How does a small protein hold on to a surface made mostly of hydrocarbon and sulfur? The site on this target, an SRPBCC family protein from Bifidobacterium mongoliense, is rich in leucine, phenylalanine, methionine and proline. Such side chains offer little to hydrogen-bond with, so a partner must match their shape and find polar contacts elsewhere. Every structure and binding outcome here is computed, not measured.

Target sequence: MHTPDVCRAPPVVDIKSPGTRDDRIKAMATHNDFSNGLPVDVPAATAWAALEHMEHWPPNLATVRSVEADADAANFSRSSAVSPTNSVVLKTGHRYLVRTSEGPVMHCRIAEVDTGTGLVHIEARLGPLRSCLLCSVEPTGPCACVLRRRQTYPGMIGRLFTLCFGRREGNETTAYLRAWADYARDLADRR

Starting design, a 64-residue minibinder: NYFAIYRFEFKGRTKYAVVVKRGGRTRYFFFDADDDDPDNDNDDLREYFLKNPASLPHSVFRDR

Predicted complex (target, then binder):
Amino acid sequence: MHTPDVCRAPPVVDIKSPGTRDDRIKAMATHNDFSNGLPVDVPAATAWAALEHMEHWPPNLATVRSVEADADAANFSRSSAVSPTNSVVLKTGHRYLVRTSEGPVMHCRIAEVDTGTGLVHIEARLGPLRSCLLCSVEPTGPCACVLRRRQTYPGMIGRLFTLCFGRREGNETTAYLRAWADYARDLADRR
Amino acid sequence: NYFAIYRFEFKGRTKYAVVVKRGGRTRYFFFDADDDDPDNDNDDLREYFLKNPASLPHSVFRDR
Repeated sequence: MHTPDVCRAPPVVDIKSPGTRDDRIKAMATHNDFSNGLPVDVPAATAWAALEHMEHWPPNLATVRSVEADADAANFSRSSAVSPTNSVVLKTGHRYLVRTSEGPVMHCRIAEVDTGTGLVHIEARLGPLRSCLLCSVEPTGPCACVLRRRQTYPGMIGRLFTLCFGRREGNETTAYLRAWADYARDLADRR
Repeated sequence: NYFAIYRFEFKGRTKYAVVVKRGGRTRYFFFDADDDDPDNDNDDLREYFLKNPASLPHSVFRDR
């Protein structure tokens, strides 16, 4: 582990040459960022429960046909545990599908869940097209919270996609927040 | 607008073609399966893709 050259490197400094390719990719990723927030008059726990049931959102989403558990992941889960039927499970490693109304199917995987801070990180793919999605619920009172959604499309393929559909992706971010809020309000009204 | 992804084999390697129609112009970008940099200097690859019968696209997005 130790060499003479390593012993002479006190602070950690990234001295790698700024690569033209890497710098361009990072700059494009900054431009491929779709972010919004929506205050709602429901308890944060209710909004989180609504996120746990995102398969119920599509009736309020014109561009989404369905949200359903991935058949491969569902096969593993159903045979080994008491599991919801086709429910999305907010658990690290869980996979699910977003079937768009136009045909493409996004393959989603939950990368990280922090229930204590009300945050989930999801990675989505359509072949080589990648998307990163962050959702959060921030309490602002006992019956109030802010829903947040941030979606990014990294890399050159993401940049090409957002050149074609960036305005649409911004509108979709808002539509997802509204569908989430609508379902959260529906859950709150049942209680 | 139109954004389509095609997956195909060329010289034993998996490749992607991304076809973008925007502002009346069609542009083609070619990628290796494991590389996010375009391989647009490969004229043989481009001619192969354009001359072969189109397989079904992997994915298509278009304006409604």

Substitutions are always in the binder, and residues numbered above 100 always belong to the target. The binder's F3, V20, F29 and F31 begin against a helical stretch spanning M156 to F165, while I5 and Y16 meet loop residue P128. F61 lies among P104, L126, L129, F161 and F165, and N1, R22 and D36 hydrogen-bond to the target's backbone. Each candidate is made from and compared with the working design, initially this one.

Is the interaction with the target likely to be reinforced by Y16->F with R64->K?

Prediction: No, likely undermined. Without its hydroxyl, the second-strand ring at 16 keeps P128 and adds G127, while terminal residue 64 trades glancing contact with R168 and E172 for a brush with E102. Elsewhere, N1 loses its hydrogen bond to C164 and F31 leaves M156, which may explain the decline.

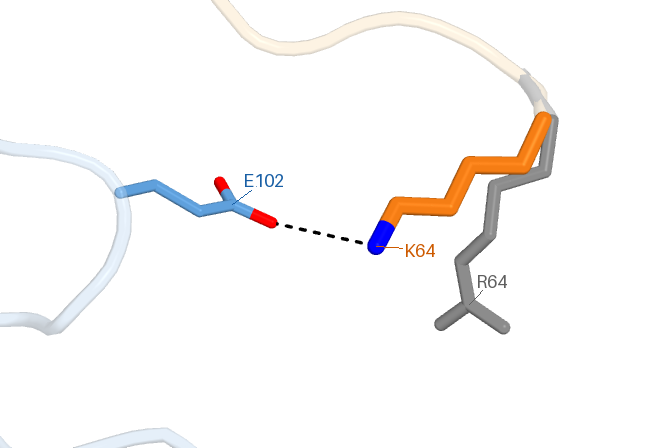
R64->K near target E102, with the old binder overlaid on the new pose, the old side chain gray, the new one orange and target residues blue. Only one of the repeated predictions is pictured each time, with dashes for its possible hydrogen bonds; the discussion ignores those that don't recur across predictions.

Do F3->Y and I5->Y leave the binder binding better or worse than the working design?

Prediction: Far worse, with no reliable bound arrangement. On the first strand, F3 lay against L160, F161 and F165, and I5 against P128. Burying a hydroxyl at 3 or fitting a ring at 5 could each be costly.

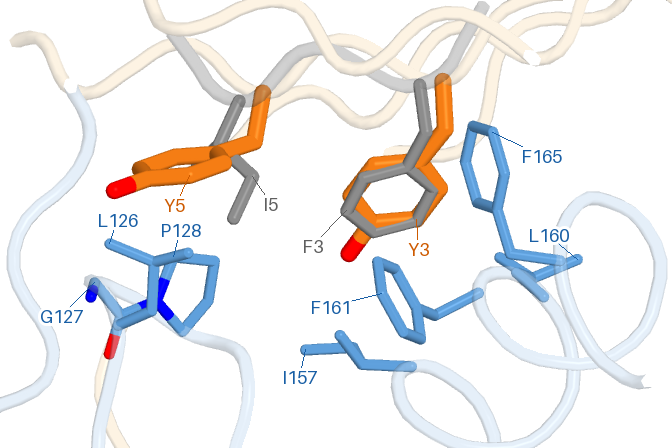
F3->Y and I5->Y with target residues including P128, L160, F161 and F165.

Would you expect K11->D and R64->A to loosen the binder's hold?

Prediction: Yes, it loosens greatly. Loop position 11 has no lasting target contact either way, and alanine gives up the faint contacts at 64. The binder shifts, N1 stops nestling against C164 and F165, and R22 loses its hydrogen bond to L163. Local contacts do not explain why it moves.

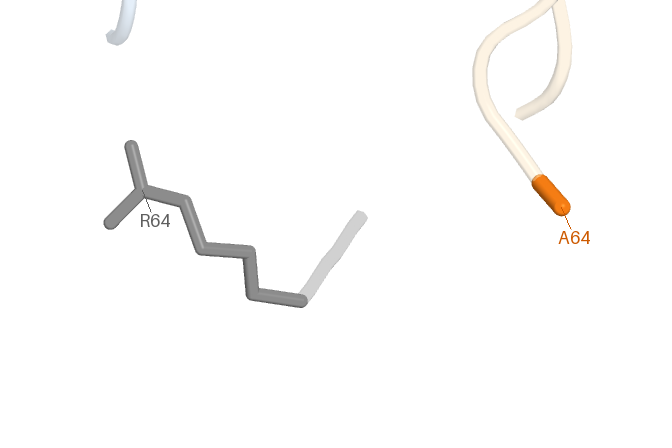
R64->A, with the old binder overlaid on the new pose and no target residue close enough to draw.

After D36->T and F61->G, does the binder bind more or less avidly?

Prediction: Much less avidly, it seems, and its placement becomes uncertain. Loop residue D36 bonded to the backbone of M156 and I157, where a carboxylate suits the exposed amides at a helix's start. Glycine removes the fourth-strand ring that filled the hydrophobic patch around L129 and F161. Either loss could be responsible.

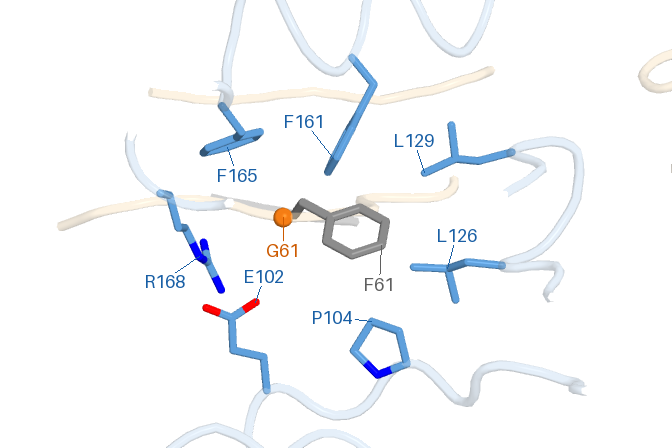
F61->G with target residues including P104, L126, L129, F161 and F165.

Which word fits the binding of the I5->R, F61->K candidate: stronger or weaker?

Prediction: Far weaker, and no dependable complex emerges. Both substitutions put positive charge where nonpolar side chains met P128 and the patch around F161. Stripping water from those charges with nothing to compensate is a plausible cost.

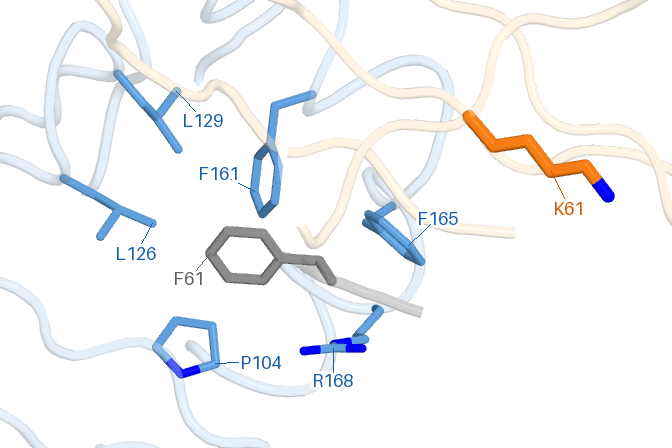
F61->K overlaid on the earlier pose, near target P104, L126, L129, F161 and F165.

Is the interaction likely to be reinforced by N40->D with R64->P?

Prediction: Yes, likely reinforced. Loop position 40 makes no steady target contact in either form, and proline drops the arginine's slight contact with R168 and E172. The contacts do not explain the gain, though a stiffer terminus or altered charge might. Both substitutions enter the working design.

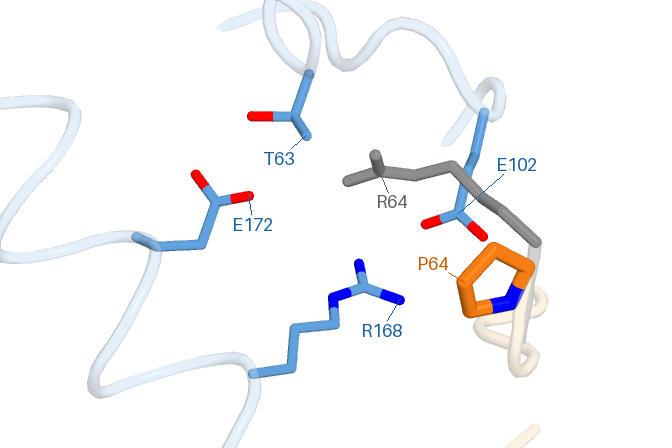
R64->P with target T63, E102, R168 and E172.

Do F3->W and I5->V leave binding better or worse than in the working design?

Prediction: Far worse, with no trustworthy docked position. In the working design, F3 also reaches C164, and I5 reaches L129. Both replacements stay hydrophobic, so fit may be the issue: tryptophan could crowd the helix, and valine could fall short of P128 and L129.

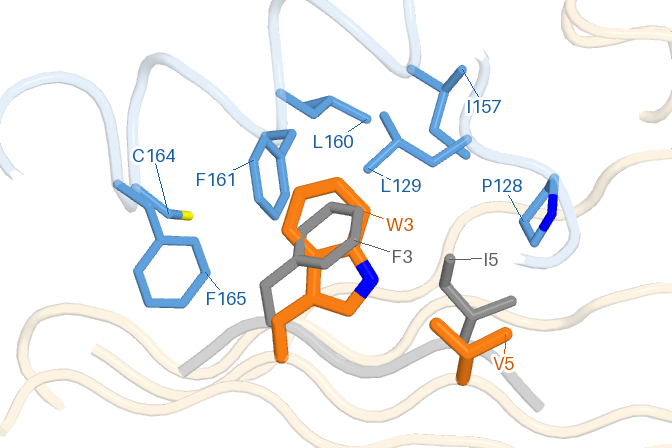
F3->W and I5->V with target residues including P128, L129, L160, F161 and F165.

Would you expect Y2->E and V18->T to loosen the hold?

Prediction: Yes, it loosens. Position 2 only skims the target before and after. On the second strand, V18 rested against I157, which the similarly shaped but polar threonine merely grazes. The hydrogen bonds from R22 to L163 and D36 to M156 also vanish, suggesting a poorer seat along the helix.

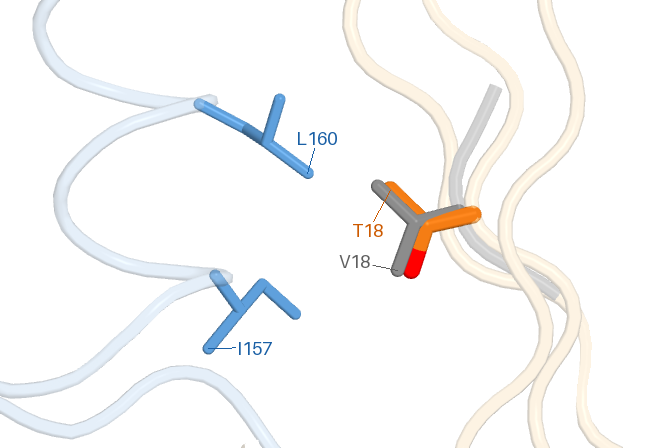
V18->T with target I157 and L160.

After N42->D and L56->F, does the binder bind more or less avidly?

Prediction: More avidly, it seems. Neither loop position holds a steady target contact before or after, so any benefit is presumably indirect, perhaps through the binder's fold or charge. The working design takes on both substitutions.

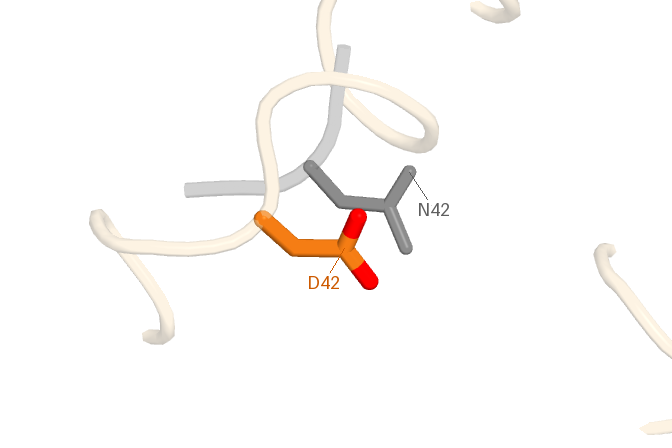
N42->D, with no target residue close enough to draw.

Is binding stronger or weaker with R22->E and F29->E?

Prediction: Far weaker. On the second strand, E22 still touches L163 and C164, but a carboxylate cannot donate arginine's hydrogen bond to the L163 backbone. On the third, E29 meets M156 instead of covering L160 as the ring did. A polar anchor and a nonpolar contact are thus lost together.

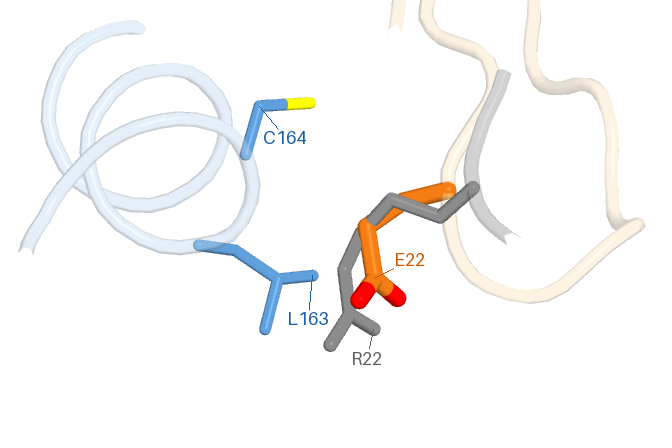
R22->E with target L163 and C164.

Is the interaction likely to be reinforced by R22->Y with F61->V?

Prediction: No, likely undermined. Y22 stays against L163 and C164 without the hydrogen bond. V61 keeps F161 and F165 but falls short of P104, L126 and L129, and neighboring R62 loses the backbone hydrogen bond it now makes to E102. Valine appears to do only part of the ring's job.

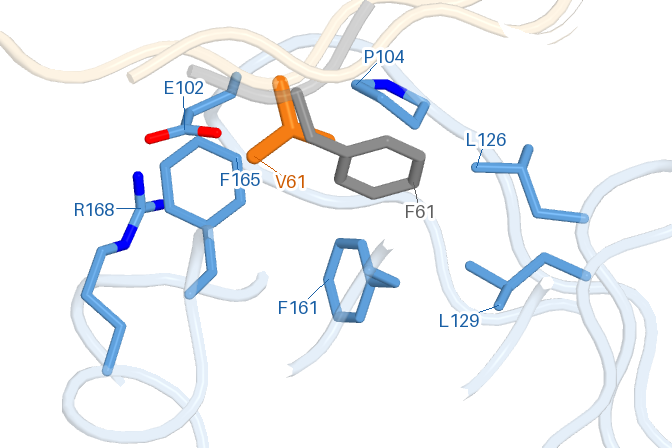
F61->V with target residues including E102, P104, L126, L129, F161 and F165.

Do N1->M and V60->L leave binding better or worse than in the working design?

Prediction: Far worse. Methionine at the binder's N terminus still lies against C164 and F165, but the hydrogen bond to C164 is gone. Position 60 stays marginal beside P104. F3 and V20 also slip off C164, and new contacts, including a salt bridge from D36 to R130, apparently do not compensate.

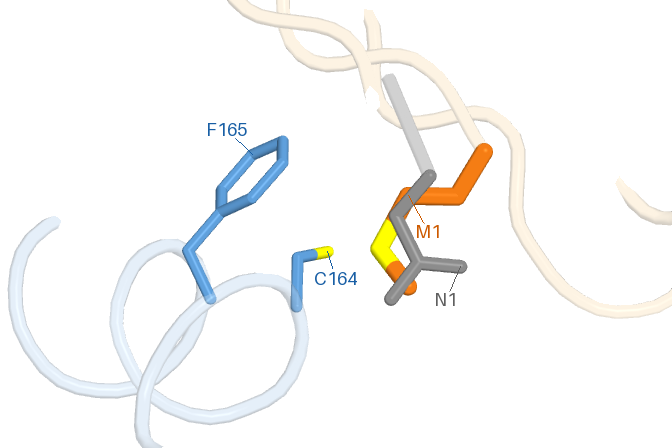
N1->M with target C164 and F165.

Would you expect F3->W and F29->Q to loosen the hold?

Prediction: Yes, greatly, and the complex cannot be placed with confidence. Both original rings touched L160; one becomes bulkier and the other polar. Tryptophan at 3 has now accompanied this result twice, but always with another substitution, so its own share is unknown.

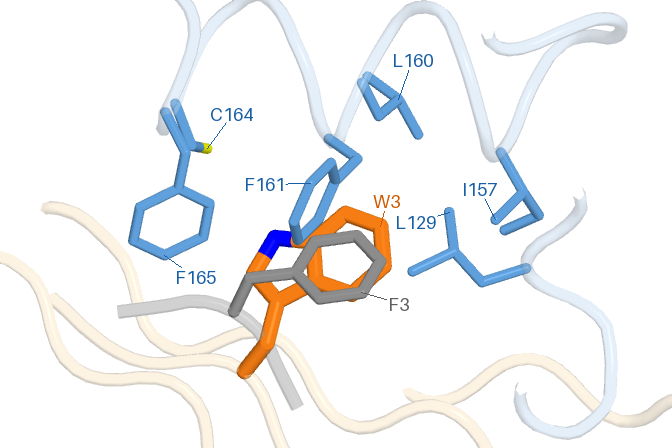
F3->W with target residues including L160, F161, C164 and F165.

After F29->V and D63->V, does the binder bind more or less avidly?

Prediction: Much less avidly, it seems. V63, near the C terminus, settles against F165, but V29 leaves L160 for M156, and F3 and V20 lose C164. Since glutamate at 29 also missed L160, that contact may need the ring's reach as well as its nonpolar character.

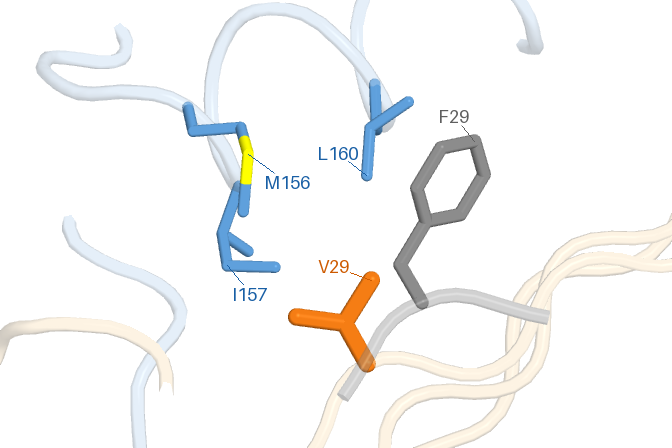
F29->V with target M156, I157 and L160.

Is binding stronger or weaker with F10->Y and P38->A?

Prediction: Weaker. First-strand position 10 has no steady target contact either way, and alanine loses proline's light touch on M156. That explains little, although removing proline might relax the loop carrying D36.

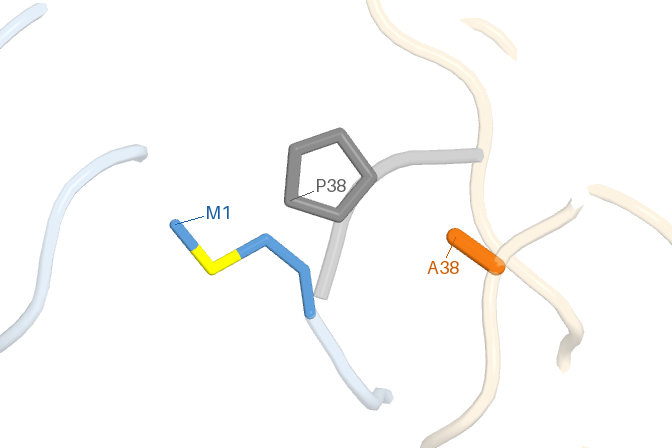
P38->A near target M1, with the old binder overlaid on the new pose.

Is the interaction likely to be reinforced by R7->E with Y28->L?

Prediction: No, likely left as is. These first- and third-strand positions make no lasting target contact before or after, which may be why a charge reversal and a lost ring are tolerated together. The working design is kept.

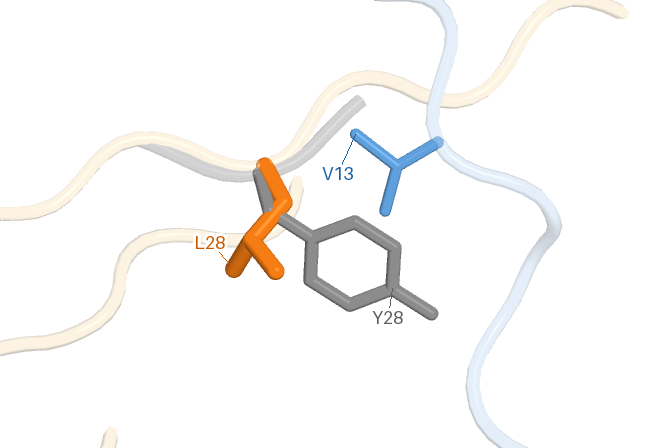
Y28->L near target V13, with the old binder overlaid on the new pose.

The best design carries N40->D, N42->D, L56->F and R64->P. It is predicted to bind far better than the starting design, with a confidently modelled interface, although none of these new side chains steadily touches the target.

Final sequence: NYFAIYRFEFKGRTKYAVVVKRGGRTRYFFFDADDDDPDDDDDDLREYFLKNPASFPHSVFRDP

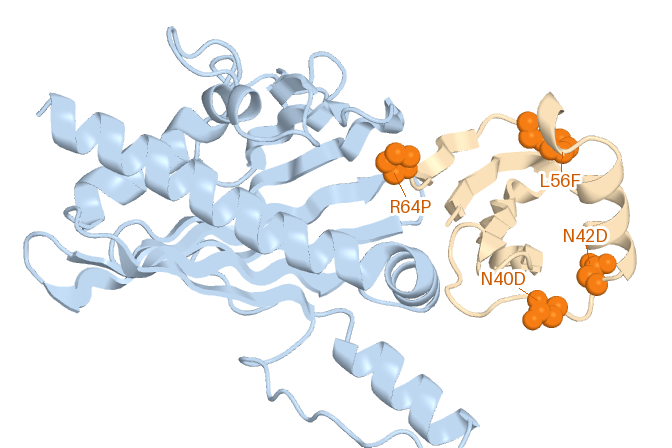
The final complex, with the target pale blue, the binder pale orange and side chains that differ from the start as orange spheres.

What does this target want? The predictions favor a closely fitted nonpolar face: phenylalanine at binder position 3 against L160, F161, C164 and F165, at 61 among P104, L126, L129, F161 and F165, and at 29 over L160. Around these, I5 and Y16 cover P128, V18 and V20 line the helix, and F31 meets M156 and I157. At the rim, they favor side chains that hydrogen-bond to the target's backbone: N1 to C164, R22 to L163 and D36 to M156.

They disfavor putting charged or polar groups on that face, resizing its rings, or trading the rim's hydrogen bonds for hydrophobic contact. Because substitutions came in pairs, these preferences are inferred, not isolated. The predicted gains came from loop and terminal positions outside the main contact surface, though changes there were not uniformly safe.